A methionine lies midway along the helical face that forms the binding site on this target, a DUF1476 domain-containing protein from Alsobacter. Nonpolar side chains run on either side of it, with arginines toward the edges.

Target sequence: MSINAAQSDITRQRDAVLKEGMRSMWTHALGRTVLDLARVGELDAKHLLAELERRLSDAKHEPAQALRMEAFDEALSRLREALAEAA

The binder is a 120-residue nanobody, which starts as: QVQLQESGGGLVQAGGSLRLSCAASGSISSLNFVGWYRQAPGKQRELVAHSFNGGLTLYADSVKGRFTISRDNAKNTVYLQMNSLKPEDTAVYYCNAIRFSDDGDYYDYWGQGTQVTVSS

The two are predicted to dock like this:
């Protein structure tokens, strides 16, 4: 195996570990968004969903911050699941 | 702001050992990933070892079994123990750390590097 192929493989493994780690931060991403909306008097389920979607979109448009989208994507998934259960 | 400073590099004969240290100016317990890279003359910087907060480690195949990454949160220090050194391990070694913020951001920190030279 060439040294470039070996480095490509370890880089991919590192990226996977970083993505998993950032995904585990979803509770912090969610909690911060809740607090931000509460401070301006706009906290409810509709605004929370919209704001998380906006923050996910912002992370996707910032290549240097692409790992951020993992936390917001997971936060959205968890919130949507909880809201569906209440319905 | 976290600043990283490497130490412990130097000249060593093939087969010898060195331990590199990377001291952090801030709390290392907030650093989610720590790692070591190296860059030999005329080559691209390559990942040598990486440690995820408290457990998961990755090593380049060329150093597996010979190098060990560790950290001591009480001393705010990351280590790279390098055993059975070979001339091809000659490089500048860089400490790297990544901190995930509560805001969903992340921060990437680099040291200035320390030279390791392995003579045959």

Nothing here is measured by experiment; structures and binding effects alike are computational predictions. Numbering runs sequentially along each chain and follows no antibody scheme. Every mutation is made in the binder, on the best design so far, called the parent sequence.

## Trial 1: N96E, G104R

Both mutations fall in CDR3, where Asn96 grazes target Arg14 and Gly104 grazes target Met22 and Arg68. The pair is predicted to make the binder inferior to the parent sequence. No reliable pose emerges, so contacts cannot say which new charge is responsible.

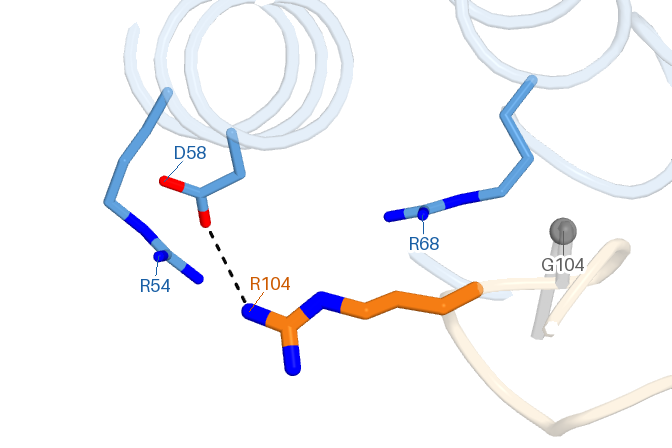
G104R near target Arg54, Asp58 and Arg68, with the old residue gray, the new one orange and the target's residues blue. Each close-up shows one of several predicted models, with close polar atoms joined by dashes; only those that persist from model to model count as bonds in the text.

## Trial 2: L56N, N96K

Leu56 in CDR2 brushes target Val17, while the binder's Asn96 lies by target Arg14. With these mutations, computed binding comes out weaker, and the pose is uncertain. Lysine might repel that arginine, but both charges at position 96 have now accompanied a loss, so size may also matter.

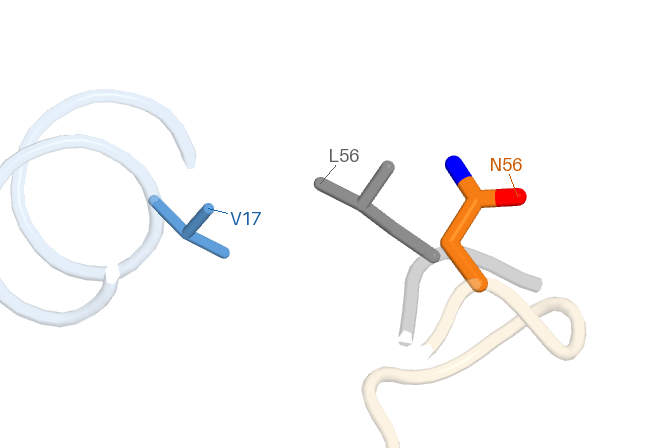
L56N beside target Val17, with the variant laid onto the parent's pose.

## Trial 3: F100L, Y106D

In CDR3, Phe100 covers target Leu18, Gly21, Met22 and Met25. The binder's Tyr106 rests on target Met22, Gln65 and Leu67 and hydrogen-bonds to the Ala64 backbone. Once both are replaced, the design becomes a weaker binder in the prediction. Its placement is unresolved; removing both rings around target Met22 probably costs nonpolar contact.

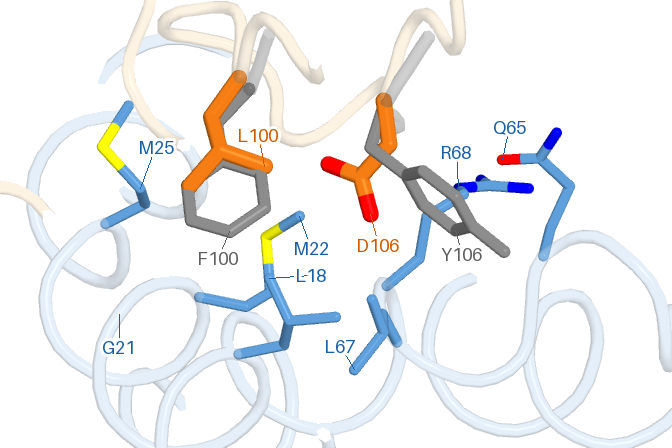
Y106D and F100L overlaid on the parent's pose, near target Met22, Met25 and Leu67.

## Trial 4: L58F, G104D

Leu58 in CDR2 sits against target Ile10, Gln13 and Arg14, and the binder's Gly104 just reaches target Met22 and Arg68. These mutations are expected to leave binding inferior to the parent's. Without a dependable pose, crowding by the ring and a poorly placed charge both remain possible.

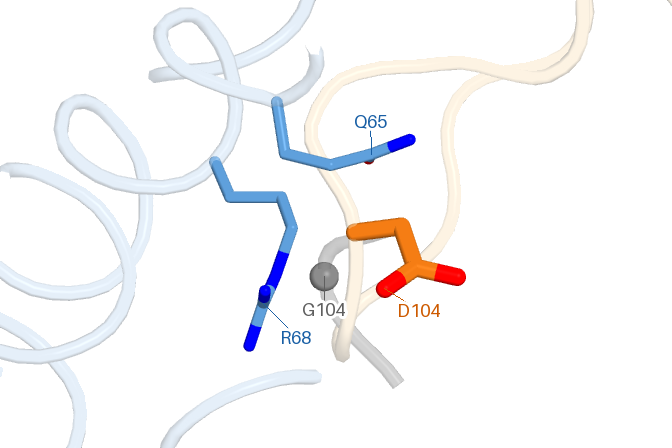
G104D near target Gln65 and Arg68, superposed on the parent's pose.

## Trial 5: F33Y, D105Y

Phe33 in CDR1 touches target Val17 and Leu18, and Asp105 in CDR3 forms a salt bridge with target Arg68. With two tyrosines, predicted binding comes out stronger, and this becomes the parent sequence.

The new Tyr33 hydrogen-bonds to target Arg14 and keeps Leu18, while Tyr105 lies against target Gln65 and Arg68. CDR3 gains backbone-mediated hydrogen bonds with target Gln65, Ala66 and Arg68, although its Asp103 loses a salt bridge to target Arg32. Packing and hydrogen bonding seem to outweigh the lost charge pairs, but neither mutation can be credited alone.

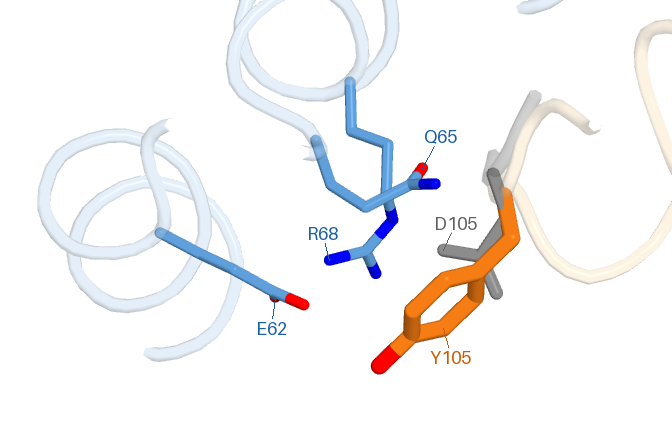
D105Y with target Glu62, Gln65 and Arg68.

## Trial 6: F100E

The binder's Phe100 now rests on target Gly21, Met22 and Met25. Once glutamate is introduced, the design is predicted to become a far weaker binder. No convincing pose is found. A carboxylate probably pays heavily for shedding water over a nonpolar patch that offers it no partner.

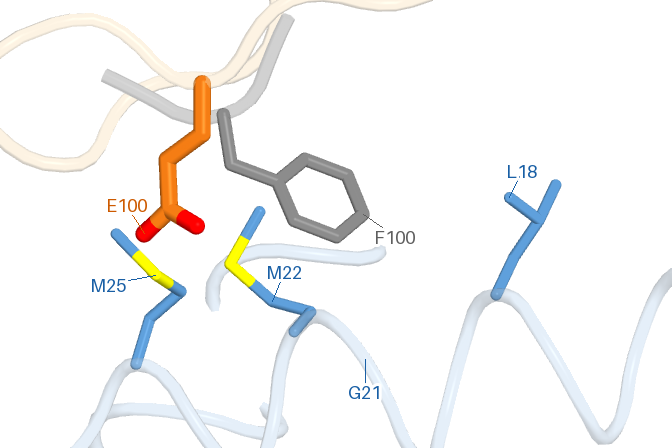
F100E laid onto the parent's pose, facing target Leu18, Gly21, Met22 and Met25.

## Trial 7: G104L

The binder's Gly104 hydrogen-bonds through its backbone to target Arg68. In modelled binding, leucine makes the design superior to the parent sequence, and it is carried forward. The new side chain reaches target Met22, Met25, Ala29, Ala71 and Phe72. It apparently fills a hydrophobic pocket between helices that glycine leaves empty.

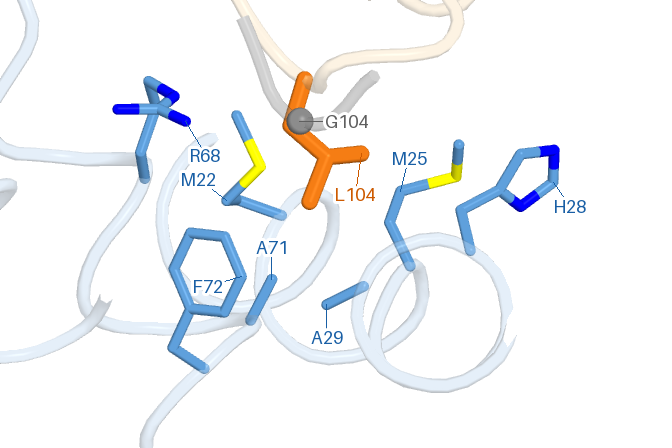
G104L among target Met22, Met25, Ala29, Ala71 and Phe72.

## Trial 8: L104G, Y105D, Y106R

In CDR3, Leu104 occupies that pocket, and Tyr105 hydrogen-bonds to target Glu62 while touching Gln65 and Arg68. Its neighbour Tyr106 engages target Met22 and the stretch from Ala64 to Arg68. With all three changed, computed binding comes out far weaker.

The pose shifts: Gly104 makes only glancing contact, Asp105 holds nothing steadily, and Arg106 pairs with target Asp15 but approaches the like charge of Arg14. The new salt bridge seems a poor exchange for so much packing.

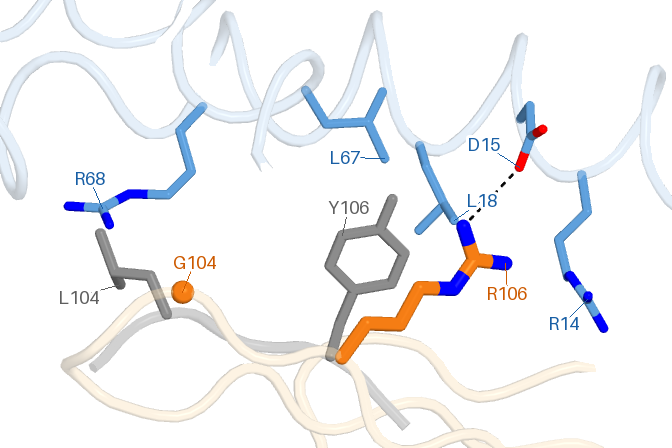
Y106R and L104G with target Arg14, Asp15 and Arg68, the parent laid onto the new pose.

## Trial 9: F52H, I98P

Phe52 in CDR2 lies over target Val17 and Gly21, and Ile98 in CDR3 meets target Leu18. Once these mutations are introduced, predicted binding becomes much weaker, with no settled pose. Histidine may be too polar for this surface, or proline may distort the base of CDR3.

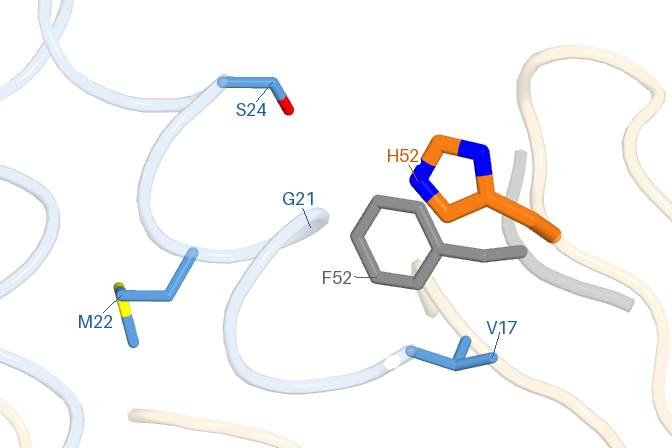
F52H on the parent's pose, near target Val17, Gly21, Met22 and Ser24.

## Trial 10: L56E, F100G, Y105W

The binder's Leu56 has no lasting contact, its Phe100 covers target Gly21, Met22 and Met25, and its Tyr105 meets target Glu62, Gln65 and Arg68. Together the mutations are expected to make the binder far inferior to the parent sequence. The pose is unreliable. Stripping the side chain from position 100 is a plausible cause, though it is not isolated.

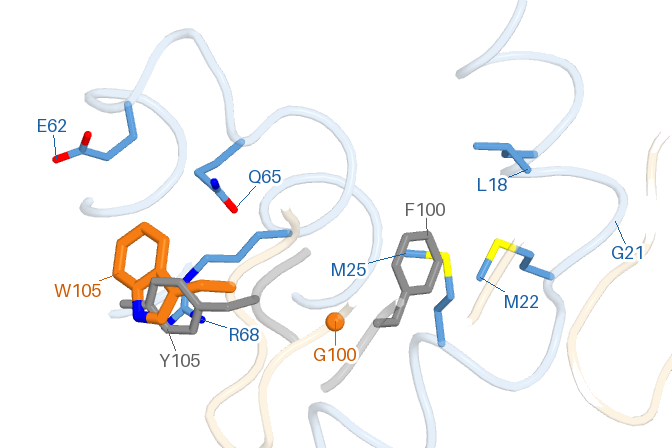
Y105W and F100G with target Met22, Met25, Glu62 and Arg68.

## Trial 11: L31K, Y33L

In CDR1, Leu31 has no regular partner, while Tyr33 leans on target Arg14 and Leu18. With both mutated, modelled binding comes out about equal, and the parent sequence stays.

In a shifted pose, Lys31 skims target His28 and Leu33 touches target Gly21. Framework contacts form with target Ile10, Gln13 and Arg14, perhaps offsetting hydrogen bonds lost by the binder's Tyr106.

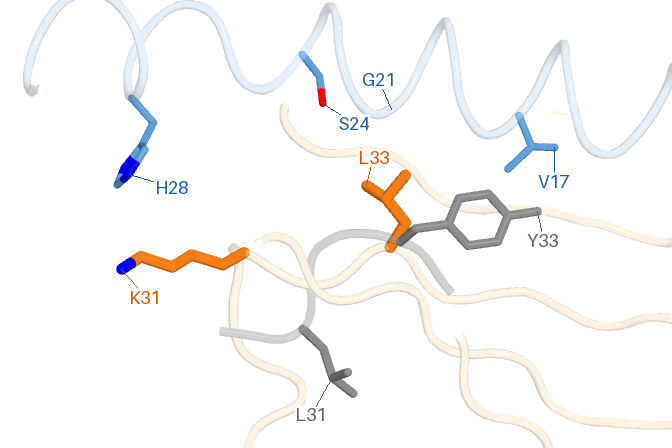
Y33L and L31K near target Val17, Gly21 and His28, with the parent superposed on the new pose.

## Trial 12: L104E, Y106T

The binder's Leu104 sits in the pocket by target Phe72, and its Tyr106 bridges target Met22 and the backbone around Ala66. Once both are replaced, the design becomes a far weaker binder by prediction. It cannot be placed with confidence. Burying a charge is probably costly, and threonine may be too short to replace the ring.

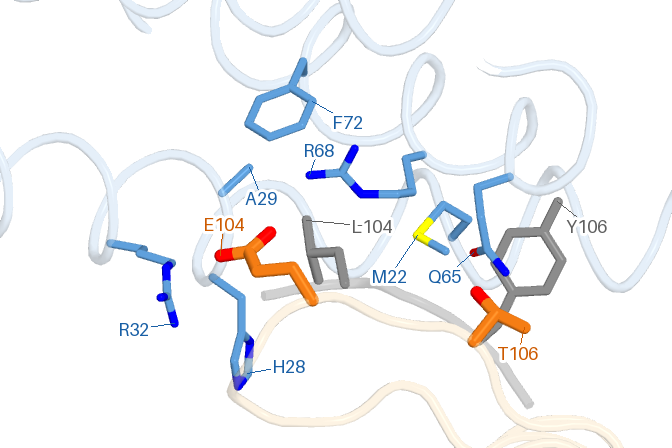
L104E and Y106T overlaid on the parent's pose, with target Met22, Ala29, Gln65 and Phe72.

## Trial 13: F100Y, D102R, Y105I

Within CDR3, Phe100 contacts target Gly21, Met22 and Met25, Asp102 grazes target His28 and Arg32, and Tyr105 meets target Glu62, Gln65 and Arg68. These mutations make the binder inferior to the parent in computed binding.

Tyr100 hydrogen-bonds to the backbone of target Leu18 but leaves Met25, Arg102 only brushes target His28, and Ile105 keeps just target Gln65. The binder's Tyr106 also loses hydrogen bonds, so the cost may be spread across the loop.

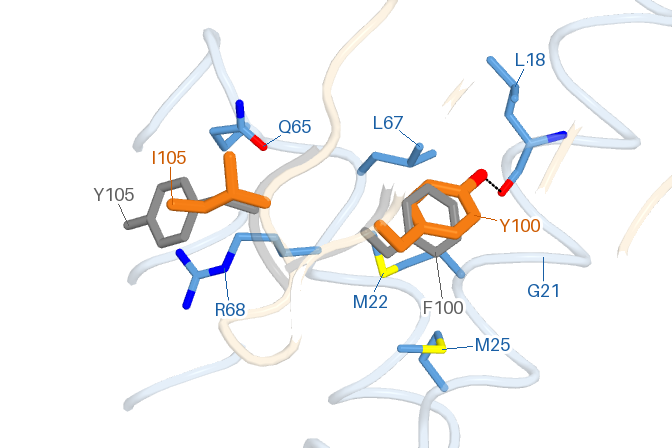
F100Y and Y105I with target Leu18, Met22, Met25 and Gln65.

## Trial 14: F100I, D103W, Y106L

The binder's Phe100 lies on target Gly21, Met22 and Met25, its Asp103 scarcely reaches target Arg32 and Arg68, and its Tyr106 holds target Met22 and Ala64 through Arg68. With these mutations, predicted binding comes out stronger, giving a new parent sequence.

Ile100 keeps both target methionines. Trp103 lies against target Arg32 and bonds through its backbone to Arg68. Leu106 retains target Met22, Leu67 and a backbone hydrogen bond to Gln65. Aliphatic side chains may fit the methionines better, and indole rings often pair well with arginine, but this trial cannot separate the effects.

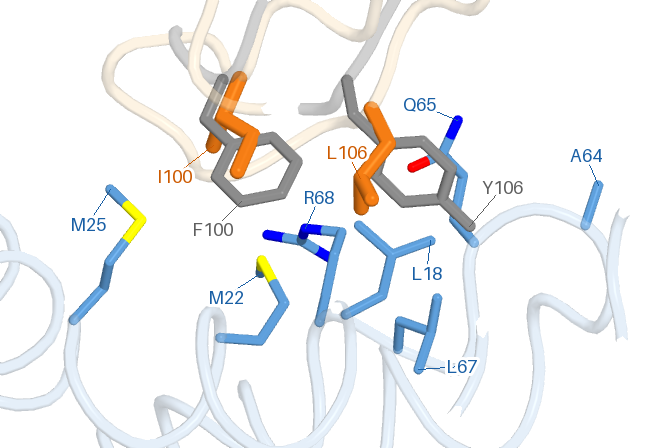
Y106L and F100I with target Met22, Met25, Gln65 and Leu67.

## Trial 15: I100F

This reverts only the binder's Ile100, which touches target Met22 and Met25. Once phenylalanine returns, the design is predicted to become a far weaker binder. The ring meets the same methionines, though the binder's Phe52 loses target Met25. Contacts hardly explain so large a drop; shape may be the reason isoleucine is preferred in this background.

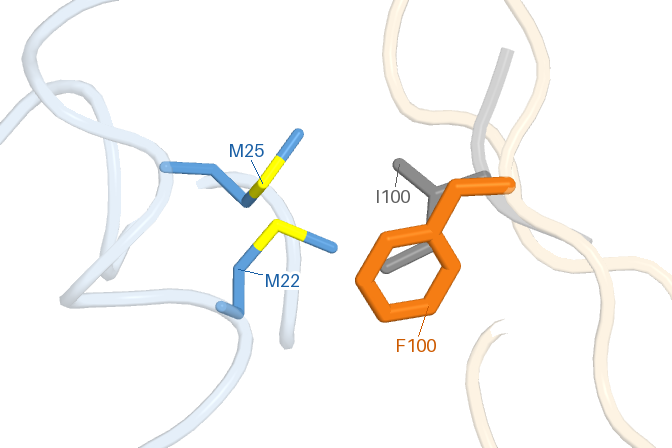
I100F against target Met22 and Met25.

## Trial 16: L31K, I100F, L106Y

The binder's Leu31 lacks a steady contact, its Ile100 meets target Met22 and Met25, and its Leu106 holds target Met22, Gln65 and Leu67. The combination is expected to make binding far inferior to the parent's.

Lys31 grazes the target and Tyr106 regains hydrogen bonds to the target backbone, but Phe100 loses target Met25 and Leu104 loses target Phe72. The extra bonds apparently cannot compensate for phenylalanine at position 100.

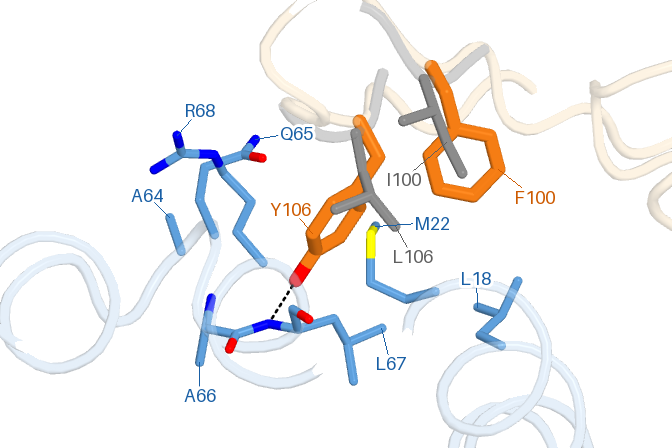
L106Y and I100F with target Met22, Gln65, Ala66 and Leu67.

## Trial 17: I100P, L104Y, Y105W

In CDR3, Ile100 covers the target methionines, Leu104 contacts target Met25, His28, Ala29 and Phe72, and Tyr105 hydrogen-bonds to target Glu62. With all three replaced, modelled binding comes out much weaker, and no trustworthy pose results. Proline may bend the loop, tyrosine may overfill the pocket, and tryptophan lacks the hydroxyl of the residue it replaces.

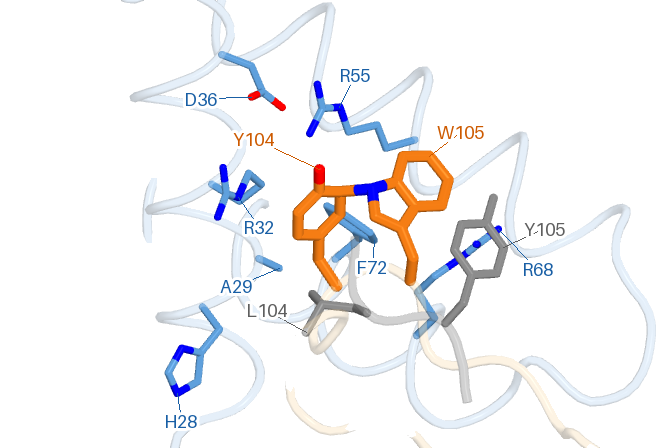
L104Y and Y105W near target His28, Ala29, Arg32, Arg68 and Phe72.

## Trial 18: Y33L, L106Y

The binder's Tyr33 spans target Arg14, Val17 and Leu18, and its Leu106 meets target Met22, Gln65 and Leu67. Once these residue types are swapped, predicted binding becomes far weaker.

Leu33 misses target Arg14, Tyr106 touches target Leu18 in place of Met22, and the binder's Ile100 loses target Met25. Because Y33L is tolerated alongside L31K in trial 11, the cause may lie with Tyr106 or with the altered CDR3 background.

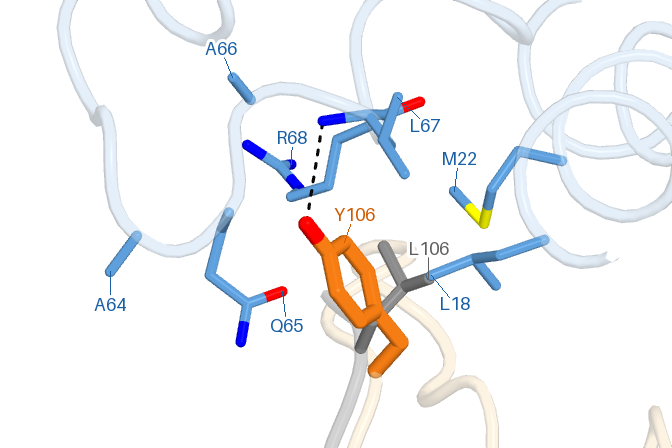
L106Y with target Leu18, Met22, Gln65 and Leu67.

## The resulting design

The best design is that of trial 14, carrying F33Y, F100I, D103W, G104L, D105Y and Y106L. It is predicted to bind far better than the start, with moderate confidence in the modelled interface.

Final sequence: QVQLQESGGGLVQAGGSLRLSCAASGSISSLNYVGWYRQAPGKQRELVAHSFNGGLTLYADSVKGRFTISRDNAKNTVYLQMNSLKPEDTAVYYCNAIRISDWLYLYDYWGQGTQVTVSS

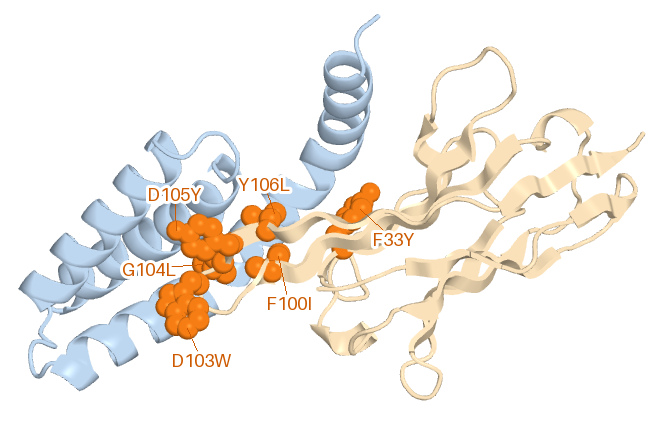
The whole final complex, with the target pale blue, the binder pale orange and side chains that differ from the start as orange spheres.

## What the target asks of a binder

The predictions favor a hydrophobic CDR3 around target Met22 and Met25. Single mutations give the clearest evidence: leucine at binder position 104, reaching toward target Ala29 and Phe72, and isoleucine at 100, lying over the methionines. Supported only in combination are the binder's Trp103 against target Arg32, Tyr105 by target Glu62 and Arg68, Leu106 on target Met22 and Leu67, and Tyr33 across target Arg14 to Leu18. The binder's unchanged Phe52 and Ile98 add nonpolar cover over target Leu18, and its Asn96 hydrogen-bonds to target Arg14.

At position 100, the predictions disfavor glutamate and, in the final loop, phenylalanine. Variants with a charge at 96, 104 or 106, or proline at 98 or 100, also fare worse, though always alongside other mutations. Despite the target's many arginines, the predictions favor well-fitted, uncharged side chains over added charges.